The target is ciliary-associated calcium-binding coiled-coil protein 1 isoform X3, from Marmota.

Target sequence: METSLGTTPVGSTPEAEKDTELQEHEKILSSDFLSMDQITDLLKENVDGIQEKMGTFLNFRHLQTCLKEGILLDYYVSGFLWAKGMEFSITQYSKFMTLLDMLLHNLRTLHMSLEDSIKWLGEVMAEIGPTRSQKNEEQNVFNIEQANAIIDYLKISLFQHYRLYEFLFFSTREEIVIGTEQKLL

Starting nanobody, numbered sequentially rather than by an antibody scheme: QVQLQESGGGLVQAGGSLRLSCAASGSTSNIAFVGWYRQAPGKEREFVAGIYFGGLKNYADSVKGRFTISRDNDTVYLQMNSLKPEDTAVYYCAALGLDDDDGGEVRFYWGQGTQVTVSS

A model of the two together, with the target as the first chain:
Amino acid sequence: METSLGTTPVGSTPEAEKDTELQEHEKILSSDFLSMDQITDLLKENVDGIQEKMGTFLNFRHLQTCLKEGILLDYYVSGFLWAKGMEFSITQYSKFMTLLDMLLHNLRTLHMSLEDSIKWLGEVMAEIGPTRSQKNEEQNVFNIEQANAIIDYLKISLFQHYRLYEFLFFSTREEIVIGTEQKLL
Amino acid sequence: QVQLQESGGGLVQAGGSLRLSCAASGSTSNIAFVGWYRQAPGKEREFVAGIYFGGLKNYADSVKGRFTISRDNDTVYLQMNSLKPEDTAVYYCAALGLDDDDGGEVRFYWGQGTQVTVSS
Repeated sequence: METSLGTTPVGSTPEAEKDTELQEHEKILSSDFLSMDQITDLLKENVDGIQEKMGTFLNFRHLQTCLKEGILLDYYVSGFLWAKGMEFSITQYSKFMTLLDMLLHNLRTLHMSLEDSIKWLGEVMAEIGPTRSQKNEEQNVFNIEQANAIIDYLKISLFQHYRLYEFLFFSTREEIVIGTEQKLL
Repeated sequence: QVQLQESGGGLVQAGGSLRLSCAASGSTSNIAFVGWYRQAPGKEREFVAGIYFGGLKNYADSVKGRFTISRDNDTVYLQMNSLKPEDTAVYYCAALGLDDDDGGEVRFYWGQGTQVTVSS
């Protein structure tokens, strides 16, 4: 009776999806969180200007009263400033900022655990090796030393504070209001 | 557990300056944000200025240009210049951080407060 319904009576072996998973990672990182024009505009600014423009780009409107917006803005601004200290190219800024956003998306939307987030990052950064991408695309997005530096940066900036970000996204109090947090807790 | 101790309050004439300090002790490695808040008699506690783990700073509109927040290790400072009688309040330091080493909850920790009085 089974015909044609796809006709793979063997229960398909999802492990063979490793190549697909790798291509999904490359596809995911091909979306831009910040445009090249936005990155160029940020690069013209000092630290205060970067903070102001990033807040505008992310549509944060309650920075003076909303701790969640402030902590999130600090995450993106500090990442951008770190990338500037690493002297990343414009393309590398774009991929790095997209990586930062995907890590928060994985937590906020997919409820990814700390352990799984660390594993996911390691898999994405391993794709940087010289044999993964097509030859004509600038060779590599990040070299091995840059990939290791990104992992080390994220250990401190995200993974050591992962429970804070879990709290910010999943607390039953959706907004932490400055000056009234004791009442909510 | 994090303990916060404020100091530096006092009486000052309008136009003067004070520097408040907030020293954090205890399990300070996971403090993500330190803020200064103030409460005048009969009013709600309001945000004054804050500094995040990565160094981002934010100020209430009423103090921008007059107050500056900064951090050195586990101590956060609030430099208050051009003080006005309306700045008279008890100033509190608060920190957002993880509760303890067993991976506890995120909590706000509050100091005891320091009085700032600005005479006209």

All structures and binding outcomes here are computer predictions, based on a model's assessment of the interface rather than on measurement.

## Candidate 1: L56R

What happens when L56R puts a positive charge into the binder's CDR2 loop?

Predicted affinity falls sharply. The original leucine lies against target Gln51, Leu73, Asp74 and Val77. Arginine keeps the backbone hydrogen bond to Asp74 but loses Val77, and binder Lys57 loses its backbone bond to target Gln51. This partly hydrophobic patch seems to suit a charged side chain poorly, despite the nearby aspartate. The starting design remains the parent sequence, on which new mutations are made.

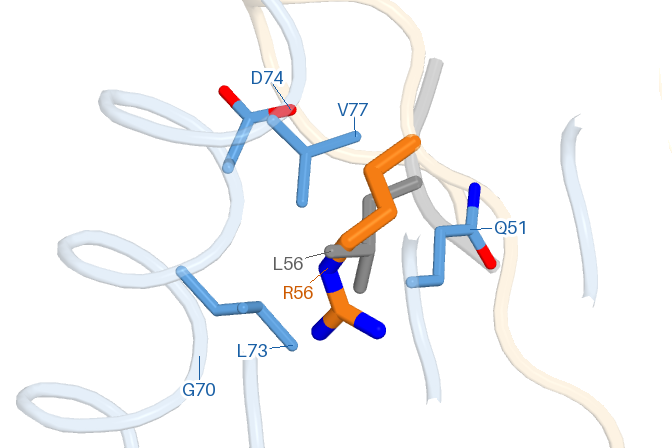
L56R, with the old side chain in gray, the new one in orange, and target Gln51, Leu73, Asp74 and Val77 in blue. Throughout, dashed lines are the polar contacts of just the one model drawn; only those that persist from model to model count as bonds in the text.

## Candidate 2: Y52R/N58D

How does CDR2 respond to the opposite charges of Y52R/N58D?

The modelled interaction gets much weaker. In the parent sequence, Tyr52 rests on target Gly70, Ile71 and Asp74, and Asn58 hydrogen-bonds to the backbone of target Leu63. The mutant docks differently, with Arg52 forming a salt bridge to target Glu127 but sitting close to the like charge of target Arg132, and Asp58 bonding to target Ser133. These new polar contacts apparently cannot replace the original fit.

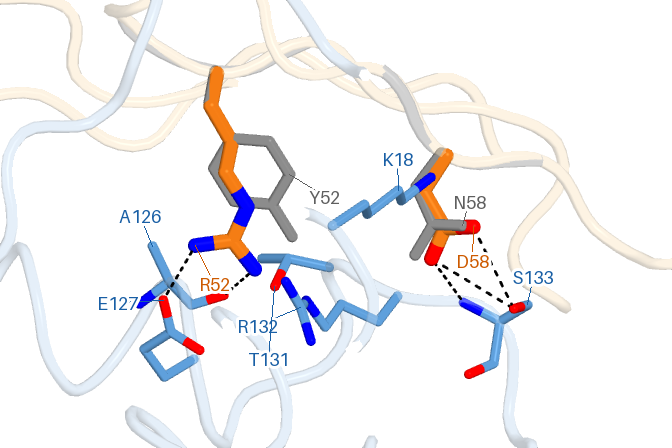
Y52R/N58D, with the old binder laid onto the new pose near target Ala126, Glu127, Arg132 and Ser133.

## Candidate 3: F33A

What follows when F33A trims a CDR1 ring to a methyl group?

This candidate is predicted to bind worse. Binder Phe33 touches target Leu67. With alanine the pose shifts, so that position 33 meets both Leu67 and Ile71, while the binder's framework Phe47 reaches target Gln64, Thr65 and Cys66. Extra contacts need not mean a better fit, and a larger side chain may cover Leu67 more effectively.

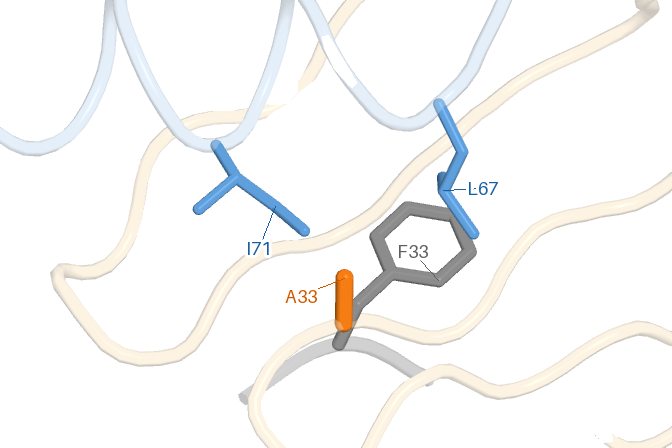
F33A beside target Leu67 and Ile71.

## Candidate 4: F53T/N58Y

F53T/N58Y removes one CDR2 ring and adds another, so what is the net effect?

The pair is expected to reduce affinity. Binder Thr53 still touches target His161, though it offers less surface than phenylalanine. Binder Tyr58 exchanges the hydrogen bond to target Leu63 for packing against Leu63 and Gln64. Either the lost ring or the new bulk could be responsible.

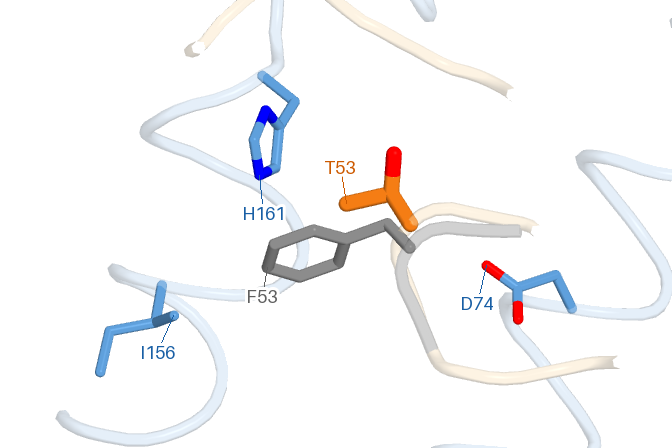
F53T with target Asp74, Ile156 and His161.

## Candidate 5: Y52K/F108H

How does the binder fare with Y52K/F108H, which alters both CDR2 and CDR3?

It is predicted to bind far worse. The pose shifts, and binder Lys52 reaches target Gly70 and Ile71 but lacks tyrosine's contact with Asp74. Binder position 108 only grazes the target as either phenylalanine or histidine. That makes the loss of Tyr52 the likelier cause, although this pair cannot establish it.

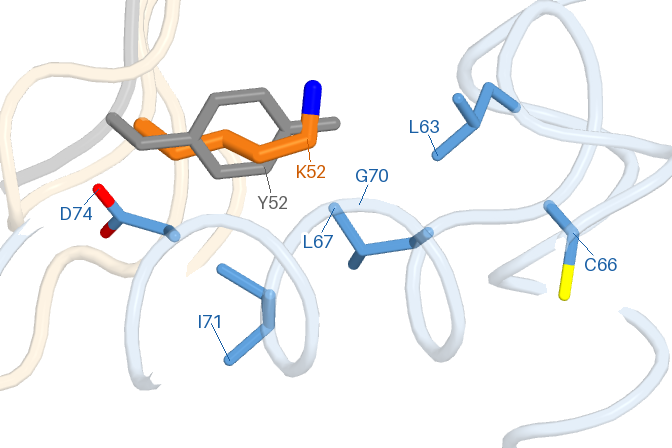
Y52K near target Leu67, Gly70, Ile71 and Asp74.

## Candidate 6: Y52W

What does the larger aromatic side chain of Y52W do?

Predicted affinity falls. Tryptophan keeps tyrosine's contacts with target Gly70, Ile71 and Asp74 and adds Leu67, so the contacts alone do not explain the decline. Possibly its double ring sits less comfortably against this target helix.

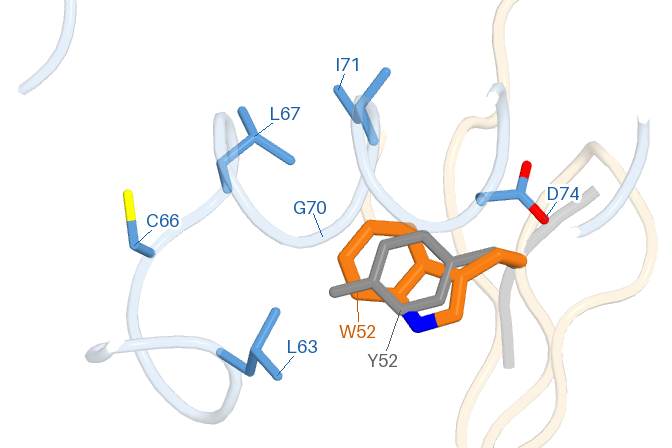
Y52W among target Leu67, Gly70, Ile71 and Asp74.

## Candidate 7: Y52S

And if Y52S makes the same position small and polar?

The modelled interaction becomes far weaker. No reliable docking arrangement emerges, so serine's contacts cannot be described. Target Gly70 has no side chain and probably leaves a shallow surface that tyrosine can cover but serine cannot. As a lone mutation, this shows how heavily the prediction depends on binder position 52.

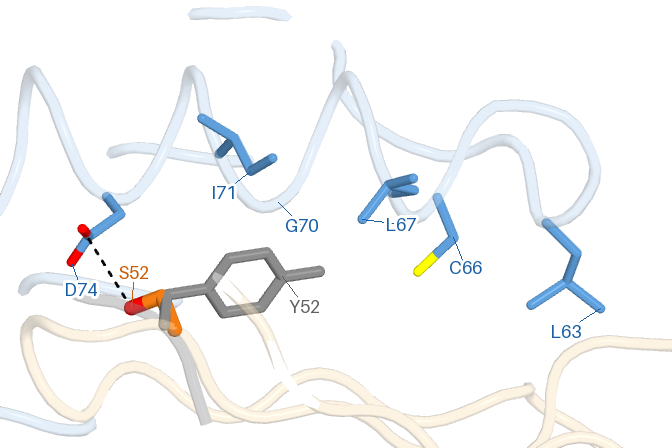
Y52S shown with target Gly70, Ile71 and Asp74.

## Candidate 8: Y52L/N58D

What comes of pairing an aliphatic side chain with an acidic one in Y52L/N58D?

A large drop in affinity is predicted. Binder Leu52 meets the same target residues as tyrosine, while Asp58 loses asparagine's hydrogen bond and only brushes target Leu63 and Gln64. A new bond from binder Trp110 to the backbone of target Lys183 does not compensate. Leucine may be a poor substitute for a flat ring, but the aspartate could share the blame.

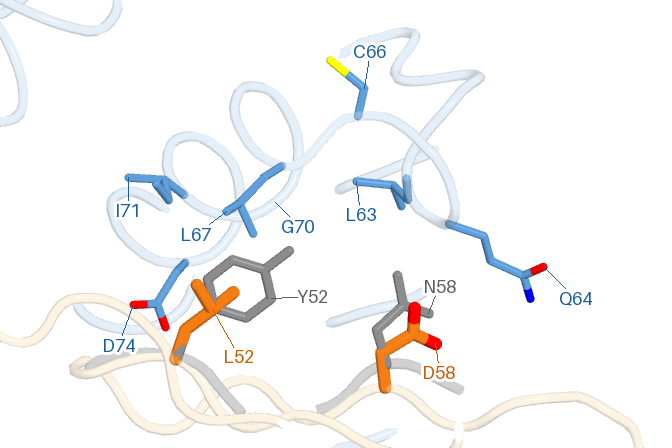
Y52L/N58D with target Leu63, Gln64, Gly70, Ile71 and Asp74.

## Candidate 9: L56W

How does the added bulk of L56W affect CDR2?

Predicted affinity is about the same, and the starting design stays the parent sequence. In a shifted pose, tryptophan gives up target Val77, gains Leu63 and Gly70, and retains the backbone bond to Asp74. Binder Lys57 loses its bond to target Gln51, just as with L56R. That loss alone therefore seems unlikely to explain the arginine result, leaving charge as the better explanation.

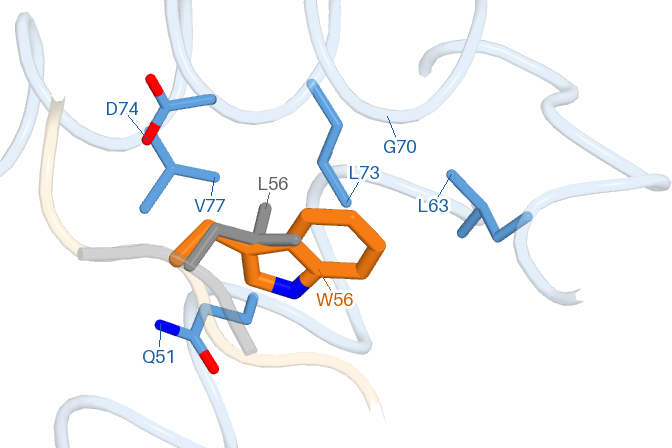
L56W beside target Gln51, Leu63, Gly70, Leu73, Asp74 and Val77.

## Candidate 10: G54L

What happens when G54L gives a CDR2 glycine a hydrophobic side chain?

The modelled interaction gets stronger, and this candidate becomes the parent sequence. Glycine offers only backbone hydrogen bonds to target Asp74 and Ser78. Leucine preserves them and settles its side chain against Asp74, Ser78 and Ser157, plausibly filling unused space between helical stretches of the target. Elsewhere, binder Tyr37 gains a hydrogen bond to the backbone of target Ile178, and binder Asp100 forms a salt bridge with target Arg163. These may also contribute.

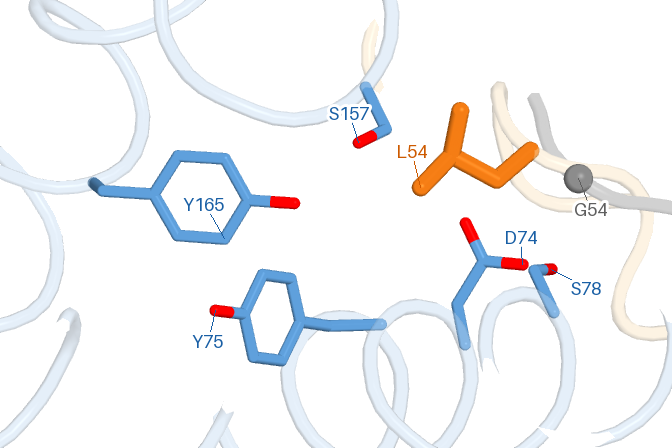
G54L with target Asp74, Tyr75, Ser78, Ser157 and Tyr165.

## Candidate 11: L54I

Does moving the side chain's branch point with L54I matter?

Expected affinity hardly changes, so Leu54 stays. Isoleucine touches the same target residues, Asp74, Ser78 and Ser157, and keeps the backbone bond to Asp74 while losing the one to Ser78. Filling this space appears to matter more than the exact shape of the branch.

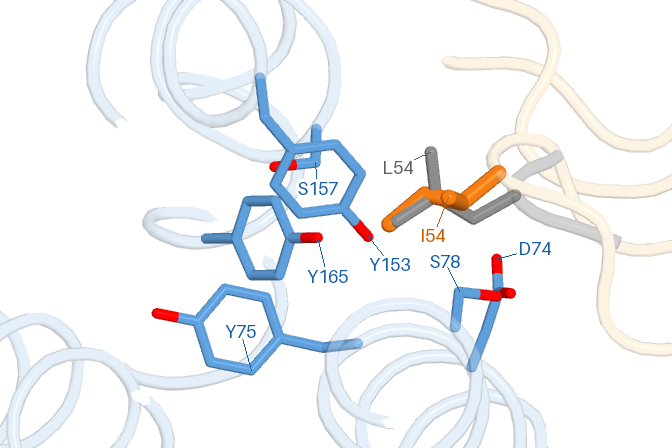
L54I near target Asp74, Ser78, Tyr153 and Ser157.

## Candidate 12: K57Q/N58M

What is the effect of K57Q/N58M, which removes a CDR2 charge and adds a flexible hydrophobic residue?

The candidate is predicted to bind about as well as the parent sequence and is not kept. Binder Gln57 loses the backbone bond to target Gln51, and binder Met58 trades its hydrogen bond for packing against target Leu63 and Gln64. The bond from binder Tyr37 to target Ile178 also disappears. New packing may roughly offset the lost polar contacts.

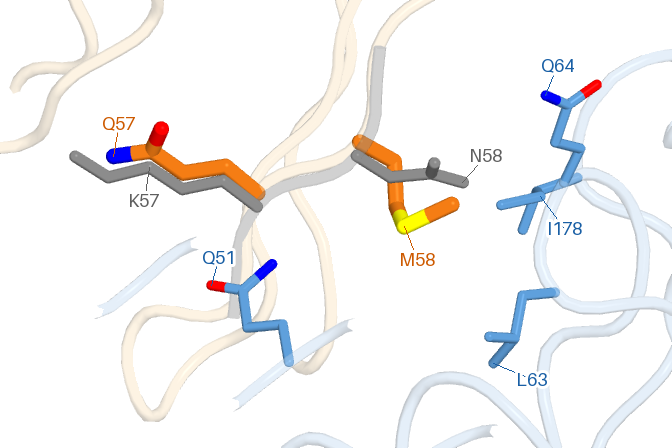
K57Q/N58M alongside target Gln51, Leu63, Gln64 and Ile178.

## Candidate 13: Y52F

What does removing a hydroxyl group through Y52F do?

The modelled interaction holds steady, and the parent sequence keeps tyrosine. Both side chains lie against target Gly70, Ile71, Asp74 and Ile178. Together with the earlier substitutions, this suggests that the six-membered aromatic ring is the useful feature at binder position 52 and that the hydroxyl is dispensable.

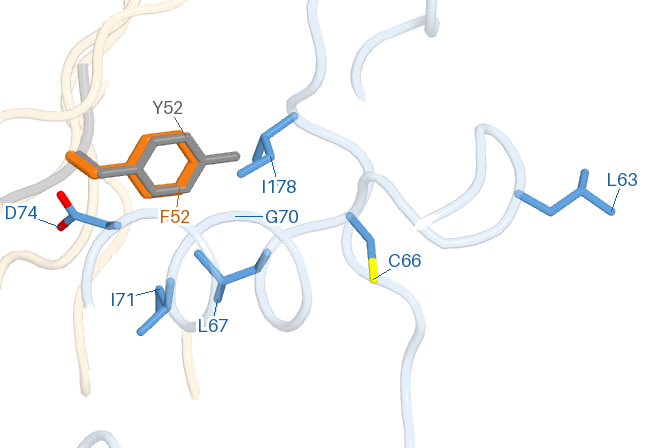
Y52F with target Gly70, Ile71, Asp74 and Ile178.

## Candidate 14: F33M/L96F

How do the hydrophobic exchanges of F33M/L96F, in CDR1 and CDR3, play out?

Predicted affinity stays level, and neither is carried forward. In the current parent sequence Phe33 contacts target Ile178, as does its methionine replacement. Binder position 96 loses its own contact with Ile178 and merely skims target Leu67. Binder Ala32 gains target Ile71, while binder Glu105 loses a salt bridge to target Arg173. These changes may be minor or may cancel.

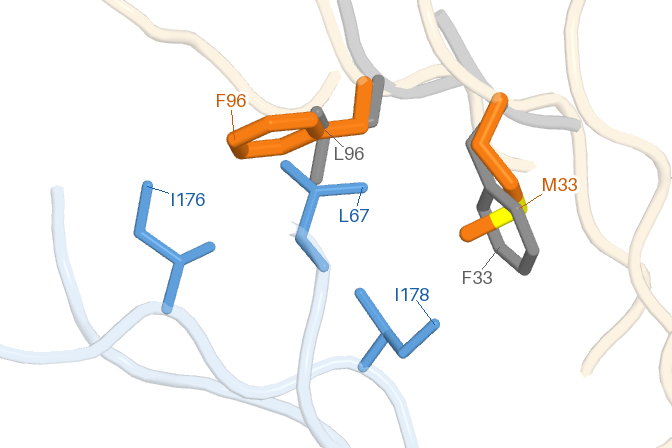
F33M/L96F near target Leu67, Ile176 and Ile178.

## Candidate 15: F33Y/N58I

What results when F33Y/N58I adds a hydroxyl in CDR1 and a branched hydrophobic residue in CDR2?

Predicted affinity rises, and both mutations join G54L in the parent sequence. Binder position 33 moves from target Ile178 to Leu67, and Ile58 replaces asparagine's hydrogen bond with packing against target Leu63 and Gln64. That glutamine also gains a contact with binder Phe47 and a hydrogen bond with binder Asp61, while binder Tyr52 reaches target Leu67. Some contacts with target Phe167, Ile178 and Gly179 are lost.

A closer fit around target Leu63, Gln64 and Leu67 may outweigh those losses. Neither mutation can take the credit alone, especially as tyrosine and methionine at position 58 make similar contacts in pairs with no predicted gain.

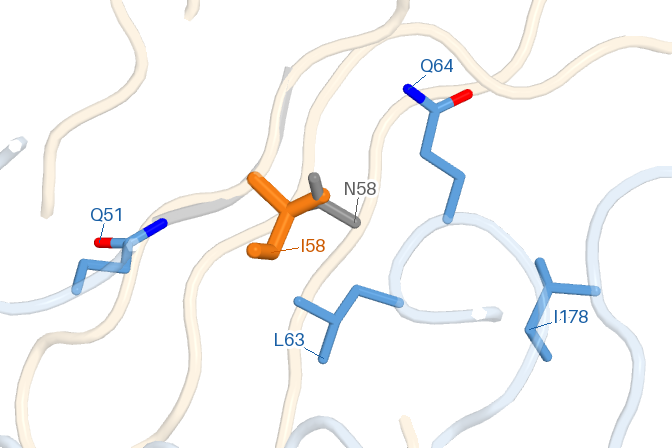
N58I beside target Gln51, Leu63, Gln64 and Ile178.

## Candidate 16: F53Y/G103L

How does F53Y/G103L fare, with a new hydroxyl in CDR2 and a new side chain in CDR3?

It leaves expected affinity essentially unchanged and is not adopted. Binder Phe53 nestles against target His161, Leu164 and Tyr165. Tyrosine instead lies against target Ser157 and His161 and hydrogen-bonds with Asp74, Ser157 and Tyr165. Binder Leu103 simply retains glycine's backbone bond to target Arg163. The new bonds may only repay the lost hydrophobic packing and the cost of taking polar groups out of water.

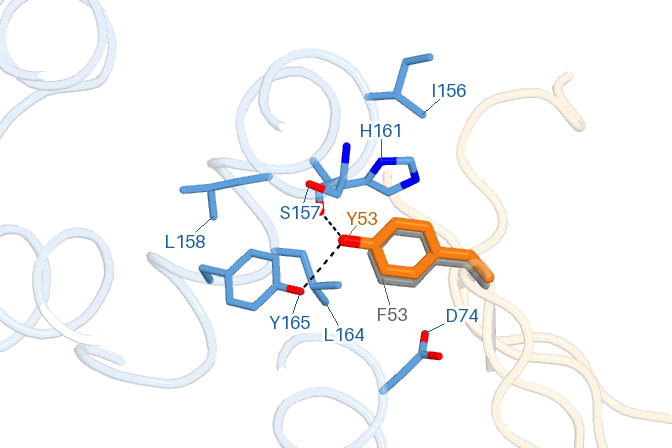
F53Y among target Asp74, Ser157, His161, Leu164 and Tyr165.

## Candidate 17: E105P

What happens when E105P places a rigid proline in CDR3?

Binding is predicted to be much the same, so the parent sequence stands. Binder Glu105 has only a glancing contact with target Arg173, and proline makes no consistent contact at all. Neighboring binder Gly104 gains a backbone bond to target Arg163. The side chain at position 105 seems peripheral to this interface.

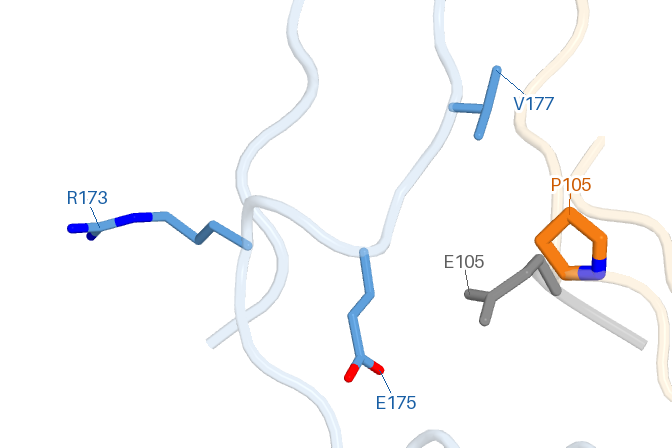
E105P with target Arg173, Glu175 and Val177.

## Candidate 18: L98Q

Does turning a CDR3 leucine polar with L98Q make a difference?

The modelled interaction is about as strong as before, and the mutation is not retained. Binder Leu98 scarcely reaches target Arg163 in this parent sequence, whereas glutamine rests against it. Contact with such a long, flexible side chain may offer little stabilization.

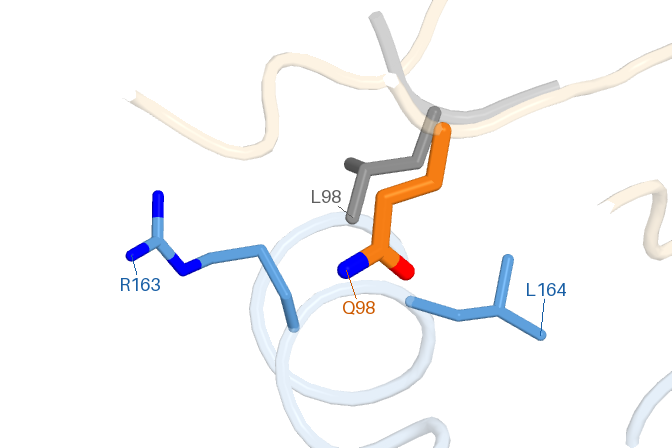
L98Q next to target Arg163 and Leu164.

## The resulting design

The best design overall is candidate 15, which carries F33Y/G54L/N58I. It is predicted to bind far better than the starting nanobody, and its interface is modelled with confidence.

Final sequence: QVQLQESGGGLVQAGGSLRLSCAASGSTSNIAYVGWYRQAPGKEREFVAGIYFLGLKIYADSVKGRFTISRDNDTVYLQMNSLKPEDTAVYYCAALGLDDDDGGEVRFYWGQGTQVTVSS

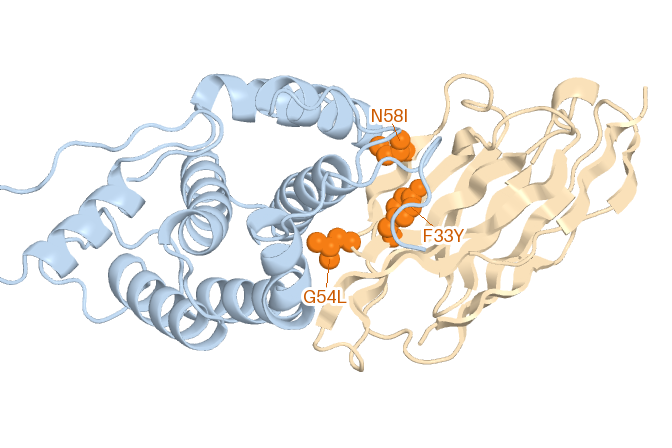
The whole final complex, with the target in pale blue, the binder in pale orange and the F33Y/G54L/N58I side chains as orange spheres.

## What this target wants from a binder

The predictions favor an interface centered on CDR2, whose backbone at positions 54 to 56 hydrogen-bonds to target Asp74. Binder position 52 does best with tyrosine or phenylalanine lying over target Gly70 and Ile71. Position 54 favors leucine or isoleucine reaching toward target Ser78 and Ser157, and G54L is the only predicted gain traceable to a single mutation. Position 56 suits a hydrophobic residue, leucine or tryptophan, beside target Leu73.

Around this core, the predictions favor binder Tyr33 and Ile58 together, covering target Leu67, Leu63 and Gln64. An aromatic residue at binder position 53, against target His161, looks preferable, though the evidence comes only from paired mutations. CDR3 adds contacts with target Arg163, Phe167 and Ile178, but appears tolerant of the changes tried at positions 96, 98, 103 and 105.

The predictions argue against arginine at binder position 56, alanine at 33, and serine or tryptophan at 52. Arginine, lysine or leucine at 52 and aspartate at 58 also look unfavorable, although each appears only alongside another mutation. Overall, the modelled interface rewards well-fitted hydrophobic side chains that preserve the CDR2 backbone bonds, and an added contact or hydrogen bond does not by itself raise predicted affinity.